# A nanobody against a DUF7344 protein from Natrialbaceae

The target is a DUF7344 domain-containing protein from the archaeal family Natrialbaceae, and the sequence used may be just one domain of it. The site is mostly helical, with some loop residues, and mixes hydrophobic side chains with polar and charged ones.

Target sequence: MDSPNGPEIRNTQMEHLSFDTVFSLLSHRRRRVVLELLLTHDRALTLRDLRNGIVEKEHGAEIVAVNNDQVKQTLVSLHHIHIPVLAEAGLVIYDQDRMIVEPTEKIGLLEPLLSYSSNK

Starting nanobody: QVQLQESGGGLVQPGGSLRLSCAASGRTLTNPIASWFRQAPGKEREFVATAVWGSGLTFYADSVQGRFTVSRDNAKNTVYLQMNSLKPEDTAVYYCAIIDLDSDDPDGPYWGQGTQVTVSS

Co-folded model of the target and the binder:
């Protein structure tokens, strides 16, 4: 049995998170906000909760004050692009029917990289 | 736009040392994560080392732990990889890659062109 790569994951029997993947995931601000929200709350969040957090971060305003097309575009990008990419990397479990996003234990690998950004 | 230029590669005997540099130009990086990767002929690219700008945290692949040190010089906008006790298996093209955590989507990752390191007797 090969030694694990990353905190709980073994290369031959478990998933691991390469720095190539980390760099790709962290290159998008919306993915960084999703990860920060999930790390902060440490529980499943709805896609709409994540959308609201992103919109508020990007625009500095309440969601009702933000252009409806921008709000819709944010949700669409989460549903079709960002959450699937995070799920493929094993960082979240996405229930598409309920639009619920649950962090996995693997998400903790990213906390040291993100912990001093404006995530509080 | 950020451009990265690696330098410092070359031919060295086993047990020797080299220092690689990765100079960033273009815009100023605010909160970068900088990483070194390498690719040997016929093998997949592999992670070598990372420096996280904000915290000063560093991470190393098991194969280089204790032999390689990543560092930075903010004034020169440059990241370094000090490679000591070099072995033939360290022979590869070394790539610098940088992401700026404070940039807007998408902005990076930025990659250099690579610098060759050859460890041979």
């Amino acid at each position: 049995m090969d030694s694990p790569n990353g905190p709980e994951i073994r290369n031959t029997q478990m998933e691991h998170l390469s720095f190539d993947t980390v760099f790709s995931l962290l290159s998008h601000r919306r993915r960084r906000v999703v990860l920060e929200l999930l790390l902060t709350h440490d529980r499943a969040l709805t896609l709409r909760d994540l959308r609201n957090g992103i919109v508020e971060k990007e625009h500095g305003a309440e969601i009702v004050a933000v252009n409806n097309d921008q709000v819709k575009q944010t949700l669409v990008s989460l549903h079709h692009i960002h959450i699937p990419v995070l799920a493929e990397a094993g960082l979240v479990i996405y229930d598409q029917d309920r639009m619920i996003v649950e962090p996995t234990e693997k998400i903790g690998l990213l906390e040291p990289l993100l912990s001093y950004s404006s995530n509080k | 736009q950020v451009q990265l230029q690696e330098s410092g590669g070359g031919l060295v005997q086993p047990g020797g040392s080299l220092r690689l540099s990765c100079a960033a130009s273009g815009r100023t990086l605010t909160n970068p994560i900088a990483s070194w990767f390498r690719q040997a002929p016929g093998k997949e690219r592999e992670f070598v080392a990372t420096a996280v700008w904000g915290s000063g945290l560093t991470f190393y692949a098991d194969s280089v732990q204790g032999r390689f040190t990543v560092s930075r010089d903010n004034a020169k906008n440059t990241v370094y990889l000090q490679m000591n006790s070099l072995k033939p298996e360290d022979t590869a093209v070394y790539y610098c890659a940088i992401i700026d955590l404070d940039s807007d989507d998408p902005d990076g990752p930025y990659w250099g062109q690579g610098t060759q390191v050859t460890v041979s007797s």

Every structure and every effect on binding described here is computed, not measured. Residues are numbered sequentially along each chain, not by an antibody scheme. Each step changes the nanobody and is compared with the parent, the best design so far.

## The face around target Phe23

Step 1 combines Ile33Trp and Ala34Gly in CDR1 with Gly108Ile in CDR3. Ile33 rests on target Phe23 and Leu113, while Ala34 only grazes target Phe23 and Gly108 target Ser27. The combination is expected to hurt binding and is dropped. The variant has no reliable placement on the target. Added bulk may crowd the interface, but no single change can be blamed.

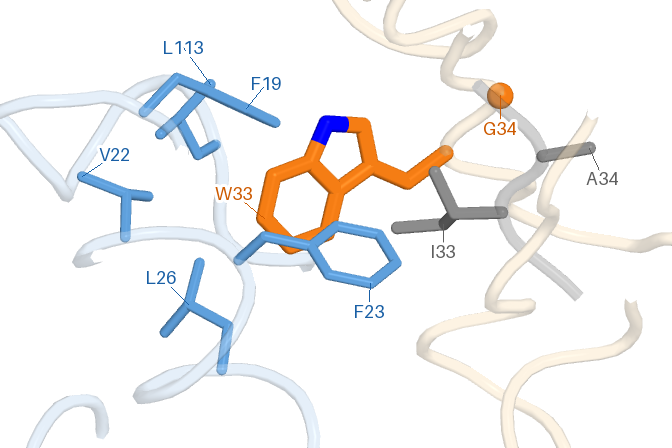
Ile33Trp and Ala34Gly near target Phe19, Phe23 and Leu113, with old side chains gray, new ones orange and target residues blue. Throughout, dashed lines are the polar contacts of just the one model drawn; some don't hold up in repeat predictions, and the text doesn't count them.

Step 2 makes Ala97Val, Asp105Lys and Gly108Leu, all in CDR3. Ala97 lies against target Phe23, Asp105 has no lasting contact, and Gly108 brushes target Ser27. These changes are also expected to hurt, so the parent stays. The binding geometry becomes uncertain, and the effects of extra bulk and reversed charge cannot be separated.

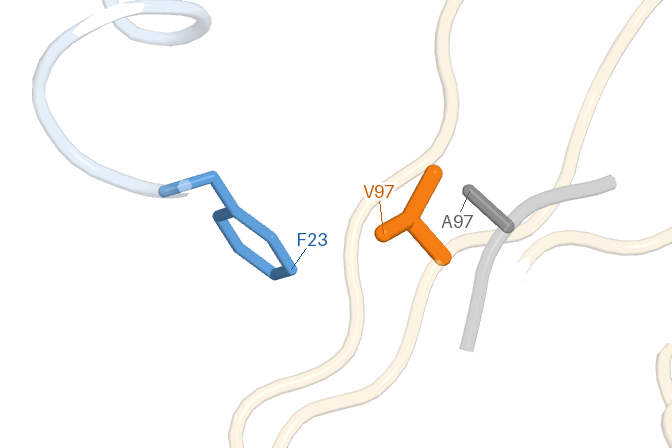
Ala97Val beside target Phe23.

## The CDR2 edge and the CDR3 loop

Step 3 brings together Pro32Gly in CDR1, Ser55Arg in CDR2 and Pro109Ala in CDR3. The nanobody's Pro32 makes no consistent contact, Ser55 touches target Tyr116, and Pro109 sits on target Ser27. The set is expected to help binding greatly and becomes the parent.

Arg55 hydrogen-bonds to the backbone of target Glu111 and Leu114 and leans on target Pro112. Ala109 keeps the Ser27 contact, while Gly32 stays off the target. Elsewhere, Ile99 reaches target Arg32, Trp111 meets target Phe23, and Gly108 forms a backbone-to-backbone hydrogen bond with target Ser27. Arginine suits the exposed carbonyls at a helix end, and removing prolines may let the loops settle, but the credit belongs to the set.

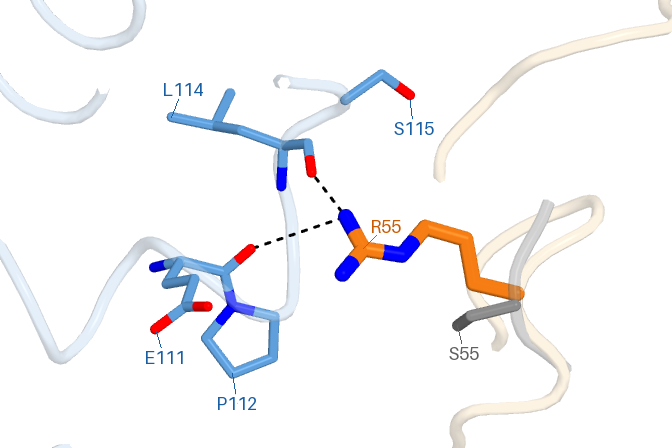
Ser55Arg with target Glu111, Pro112, Leu114 and Ser115, the old binder laid onto the new pose.

Step 4 is Asp107Leu, at a CDR3 position that just skims target Ser27. Predicted binding is essentially unchanged, and Asp107 is retained. Leucine reaches the target no better, which suggests that neither charge nor hydrophobicity matters much here.

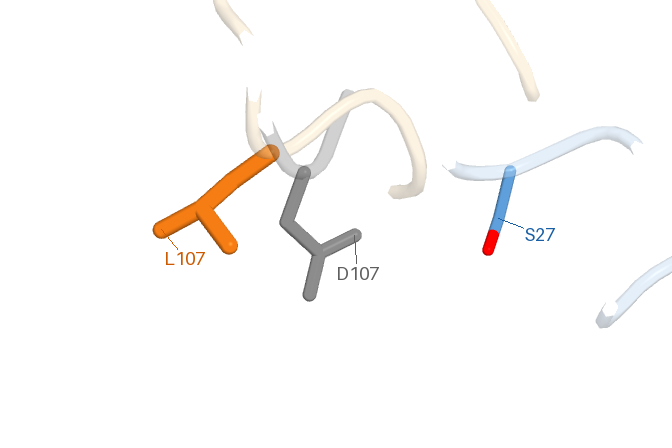
Asp107Leu near target Ser27.

Step 5, Ile99Phe, alters a CDR3 residue nestled against target Phe23, Leu26, Ser27 and Arg32. The change is expected to hurt badly and is discarded. No dependable pose emerges. Phenylalanine is still hydrophobic, so the likely problem is shape: a broad, rigid ring where a compact, branched side chain fits.

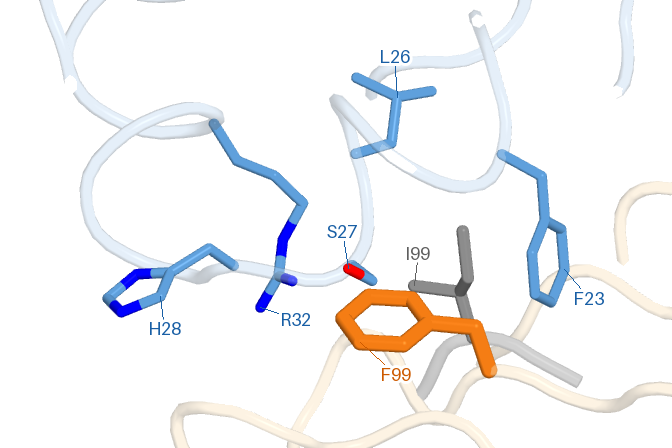
Ile99Phe among target Phe23, Leu26, Ser27 and Arg32.

## The CDR1 rim

In step 6, Asn31Gln lengthens a side chain that lightly touches target Ser115. It is expected neither to help nor to hurt, so Asn31 remains. Gln31 does pack against that serine and hydrogen-bond to it. At an exposed rim, such a bond may do little more than replace one with water.

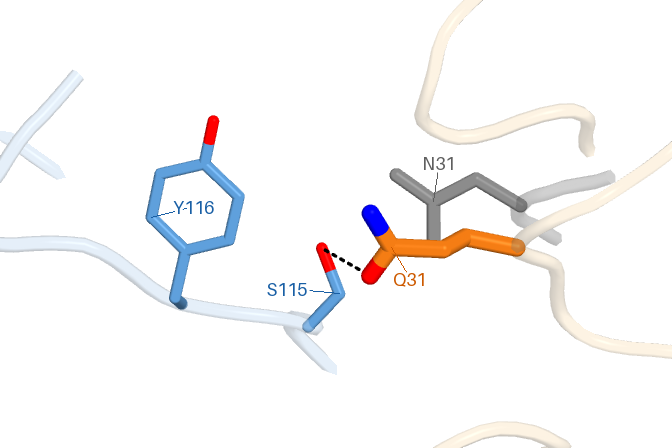
Asn31Gln near target Ser115 and Tyr116.

## CDR3 against target Phe23 and Ser27

Step 7 tries Ala109Asn, where the alanine rests on target Ser27. This is expected to hurt binding, and the parent is kept. Asn109 touches both target Phe23 and Ser27, while Ile99 loses contact with target Arg32. Partly burying an amide without giving it a hydrogen bond may cost more than the added packing returns.

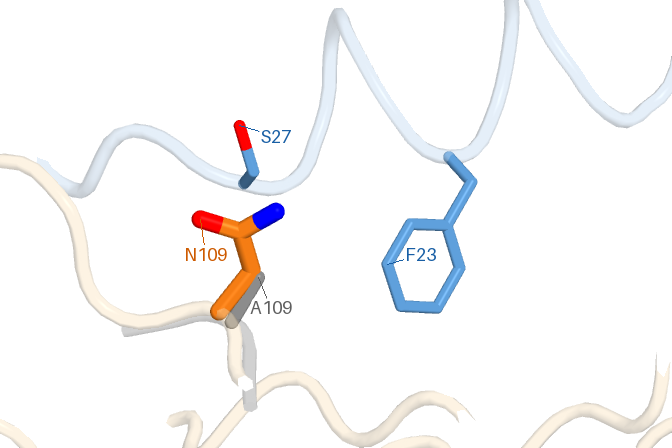
Ala109Asn beside target Phe23 and Ser27.

Step 8 is Ile99Asp, again replacing the isoleucine that contacts target Phe23, Leu26, Ser27 and Arg32. A large loss of binding is predicted, and the change is rejected. The variant cannot be placed with confidence. Although target Arg32 is close, a carboxylate probably pays heavily for shedding water next to the hydrophobic side chains.

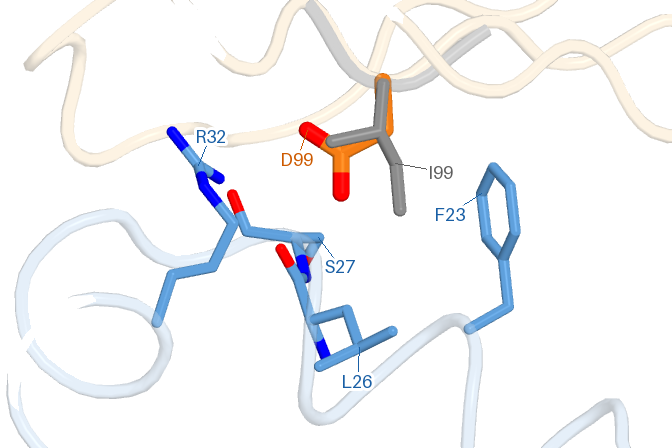
Ile99Asp with target Phe23, Leu26, Ser27 and Arg32, the variant laid onto the earlier design's pose.

Step 9 puts Ile99Tyr into the same cluster of target residues. It too is expected to hurt severely, so Ile99 stays. Once more the pose is unresolved. Taken together, the substitutions suggest a space that demands both hydrophobicity and modest size.

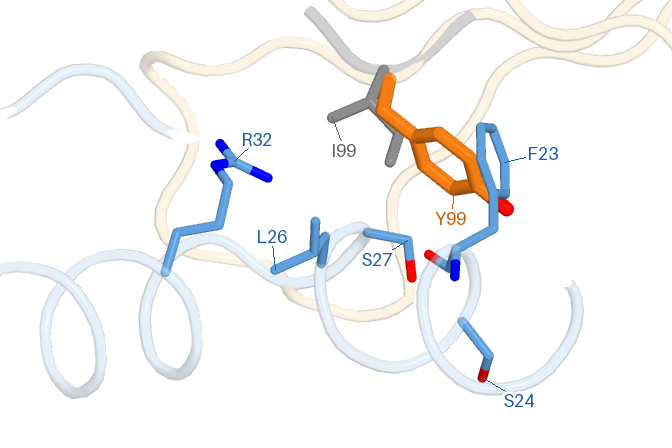
Ile99Tyr with target Phe23, Leu26, Ser27 and Arg32, the variant laid onto the earlier design's pose.

## The helix end at target Pro112

Step 10 combines Arg55Tyr, Asp107Glu and Gly108Leu. Arg55 bonds to the backbone of target Glu111 and Leu114 and covers target Pro112. Asp107 skims target Ser27, and Gly108 pairs with that serine's backbone. The trio is expected to hurt a great deal and is not carried forward. No trustworthy complex results. Removing arginine's hydrogen-bond donors and crowding position 108 are both plausible causes.

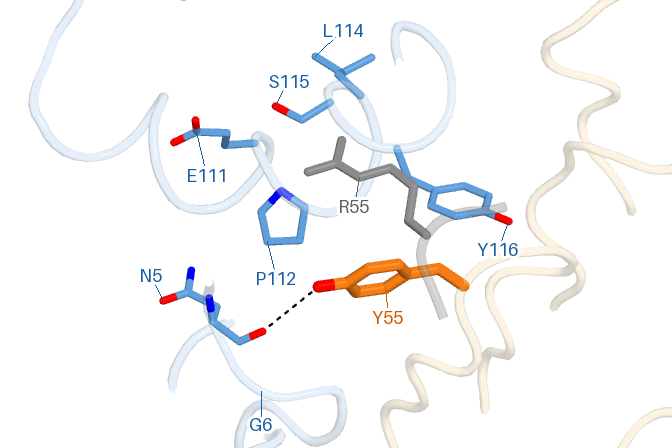
Arg55Tyr near target Glu111, Pro112, Leu114 and Ser115.

Step 11 makes Arg55Leu alone, replacing the side chain that bridges target Glu111 and Leu114 across Pro112. Binding is predicted to suffer greatly, and Arg55 is kept. Leucine still lies on target Pro112 but cannot make the hydrogen bonds. This single change suggests that arginine's polar tip, more than its nonpolar stem, is what counts.

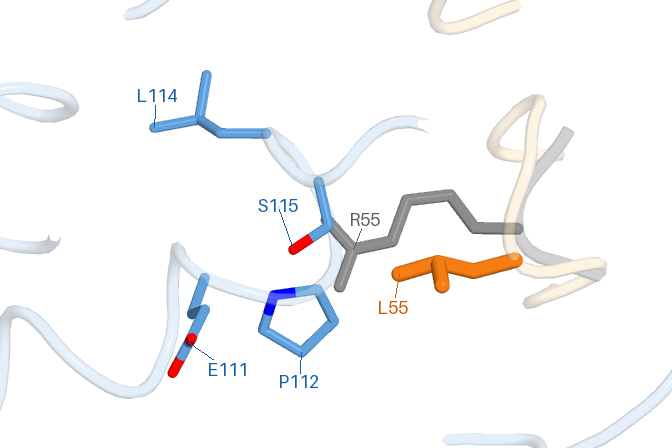
Arg55Leu with target Glu111, Pro112, Leu114 and Ser115.

## Around target Leu113 and Arg32

Step 12 is Leu101Phe in CDR3, where leucine makes only glancing contact with target Arg32, Leu113 and Ser115. The change is expected to help, and this design becomes the parent. Phe101 packs against target Arg32, Leu113 and Leu114, although Ile99 gives up its contact with that arginine. The ring probably fills space that leucine leaves open, and aromatic faces suit both leucine and arginine neighbours.

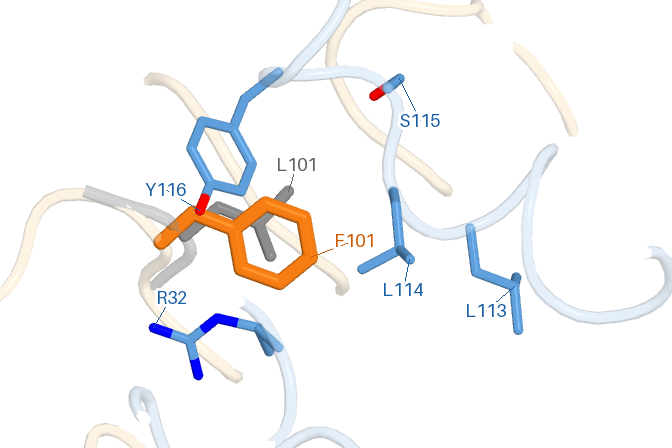
Leu101Phe among target Arg32, Leu113, Leu114 and Ser115.

Step 13, Thr50Tyr, enlarges a CDR2 residue lying on target Phe19. No real difference in binding is expected, so Thr50 stays. Tyr50 keeps that contact and adds target Leu113, which the nanobody's Phe59 no longer touches. Phe37 also gains contact with target Phe19, and Pro106 with target His28. The tyrosine may largely take over Phe59's role, though the contacts do not explain why the other gains add nothing.

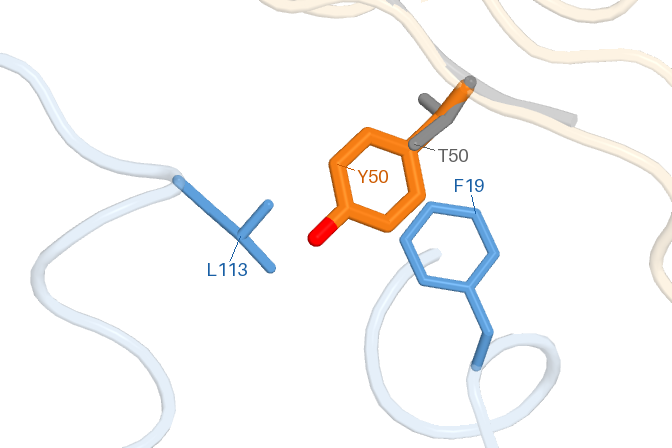
Thr50Tyr with target Phe19 and Leu113, the old binder laid onto the new pose.

Step 14 is Gly108Ser, at the residue whose backbone hydrogen-bonds to that of target Ser27. It is expected to help binding and is adopted into the parent. Ser108 preserves the backbone bond and adds a hydrogen bond to target Arg32, while Pro106 settles against target His28. A small hydroxyl seems able to reach the arginine without crowding the loop. The bulkier leucine and isoleucine appeared here only in combinations, all predicted to hurt.

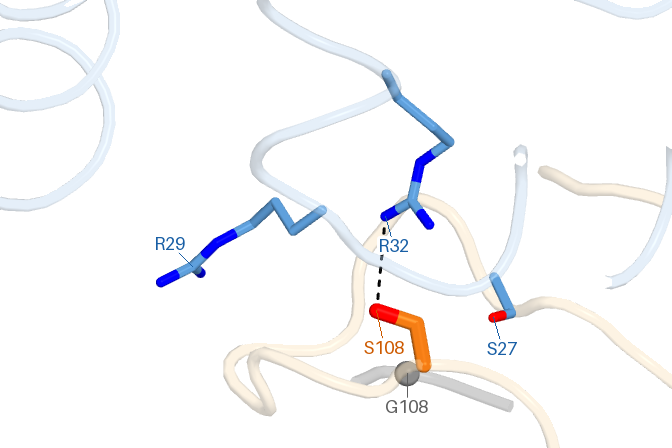
Gly108Ser near target Ser27, Arg29 and Arg32.

Step 15 tries Ile33Leu in CDR1, where isoleucine now only brushes target Leu26 and Leu113. The expected effect on binding is negligible, and the parent stands. Leu33 packs on target Leu113, while Pro106 loses its contact with target His28. The two similar side chains appear about equally suitable.

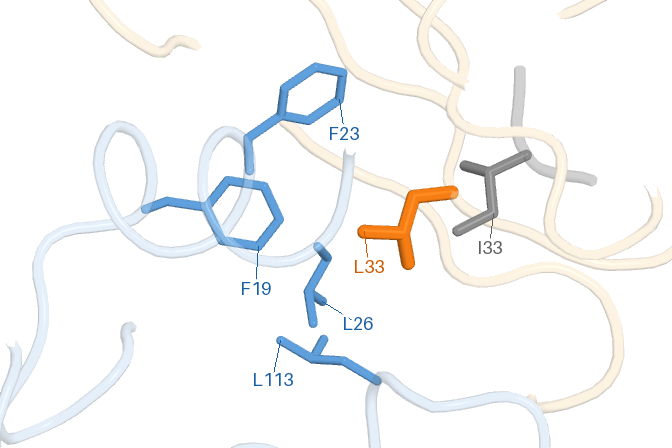
Ile33Leu near target Phe19, Phe23, Leu26 and Leu113.

## What this target wants from a binder

The best design comes from step 14 and carries Pro32Gly, Ser55Arg, Leu101Phe, Gly108Ser and Pro109Ala. It is predicted to bind far better than the starting nanobody, with a confidently modelled interface.

Final nanobody: QVQLQESGGGLVQPGGSLRLSCAASGRTLTNGIASWFRQAPGKEREFVATAVWGRGLTFYADSVQGRFTVSRDNAKNTVYLQMNSLKPEDTAVYYCAIIDFDSDDPDSAYWGQGTQVTVSS

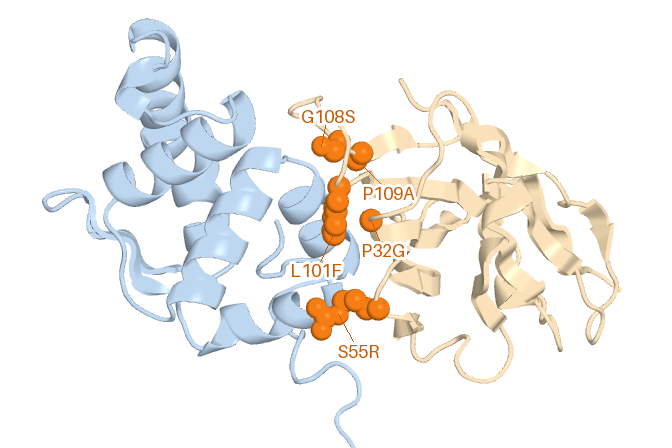
The final complex, with the target pale blue, the binder pale orange and side chains that differ from the start as orange spheres.

The predictions favor a closely fitted hydrophobic centre. The nanobody's Ile99 sits on target Phe23, Leu26 and Ser27, with Ser35, Phe37, Ala97, Ala109 and Trp111 also surrounding that phenylalanine. Position 101 has room for an aromatic ring beside target Arg32 and Leu114. Phe47 covers target Phe19, and Val52 and Phe59 cover target Leu113, though these were never varied.

Around that centre, they favor well-placed polar groups: arginine at 55 for the backbone of target Glu111 and Leu114, and serine at 108 for target Ser27 and Arg32. The nanobody's Arg45 keeps its salt bridge to target Asp20, also untested. The changes tried singly at 31, 33, 50 and 107 make little predicted difference.

The predictions argue against aromatic or acidic side chains at 99, asparagine at 109, and a purely hydrophobic side chain at 55. Bulky residues at 108 are suspect too, although the evidence comes only from combined changes.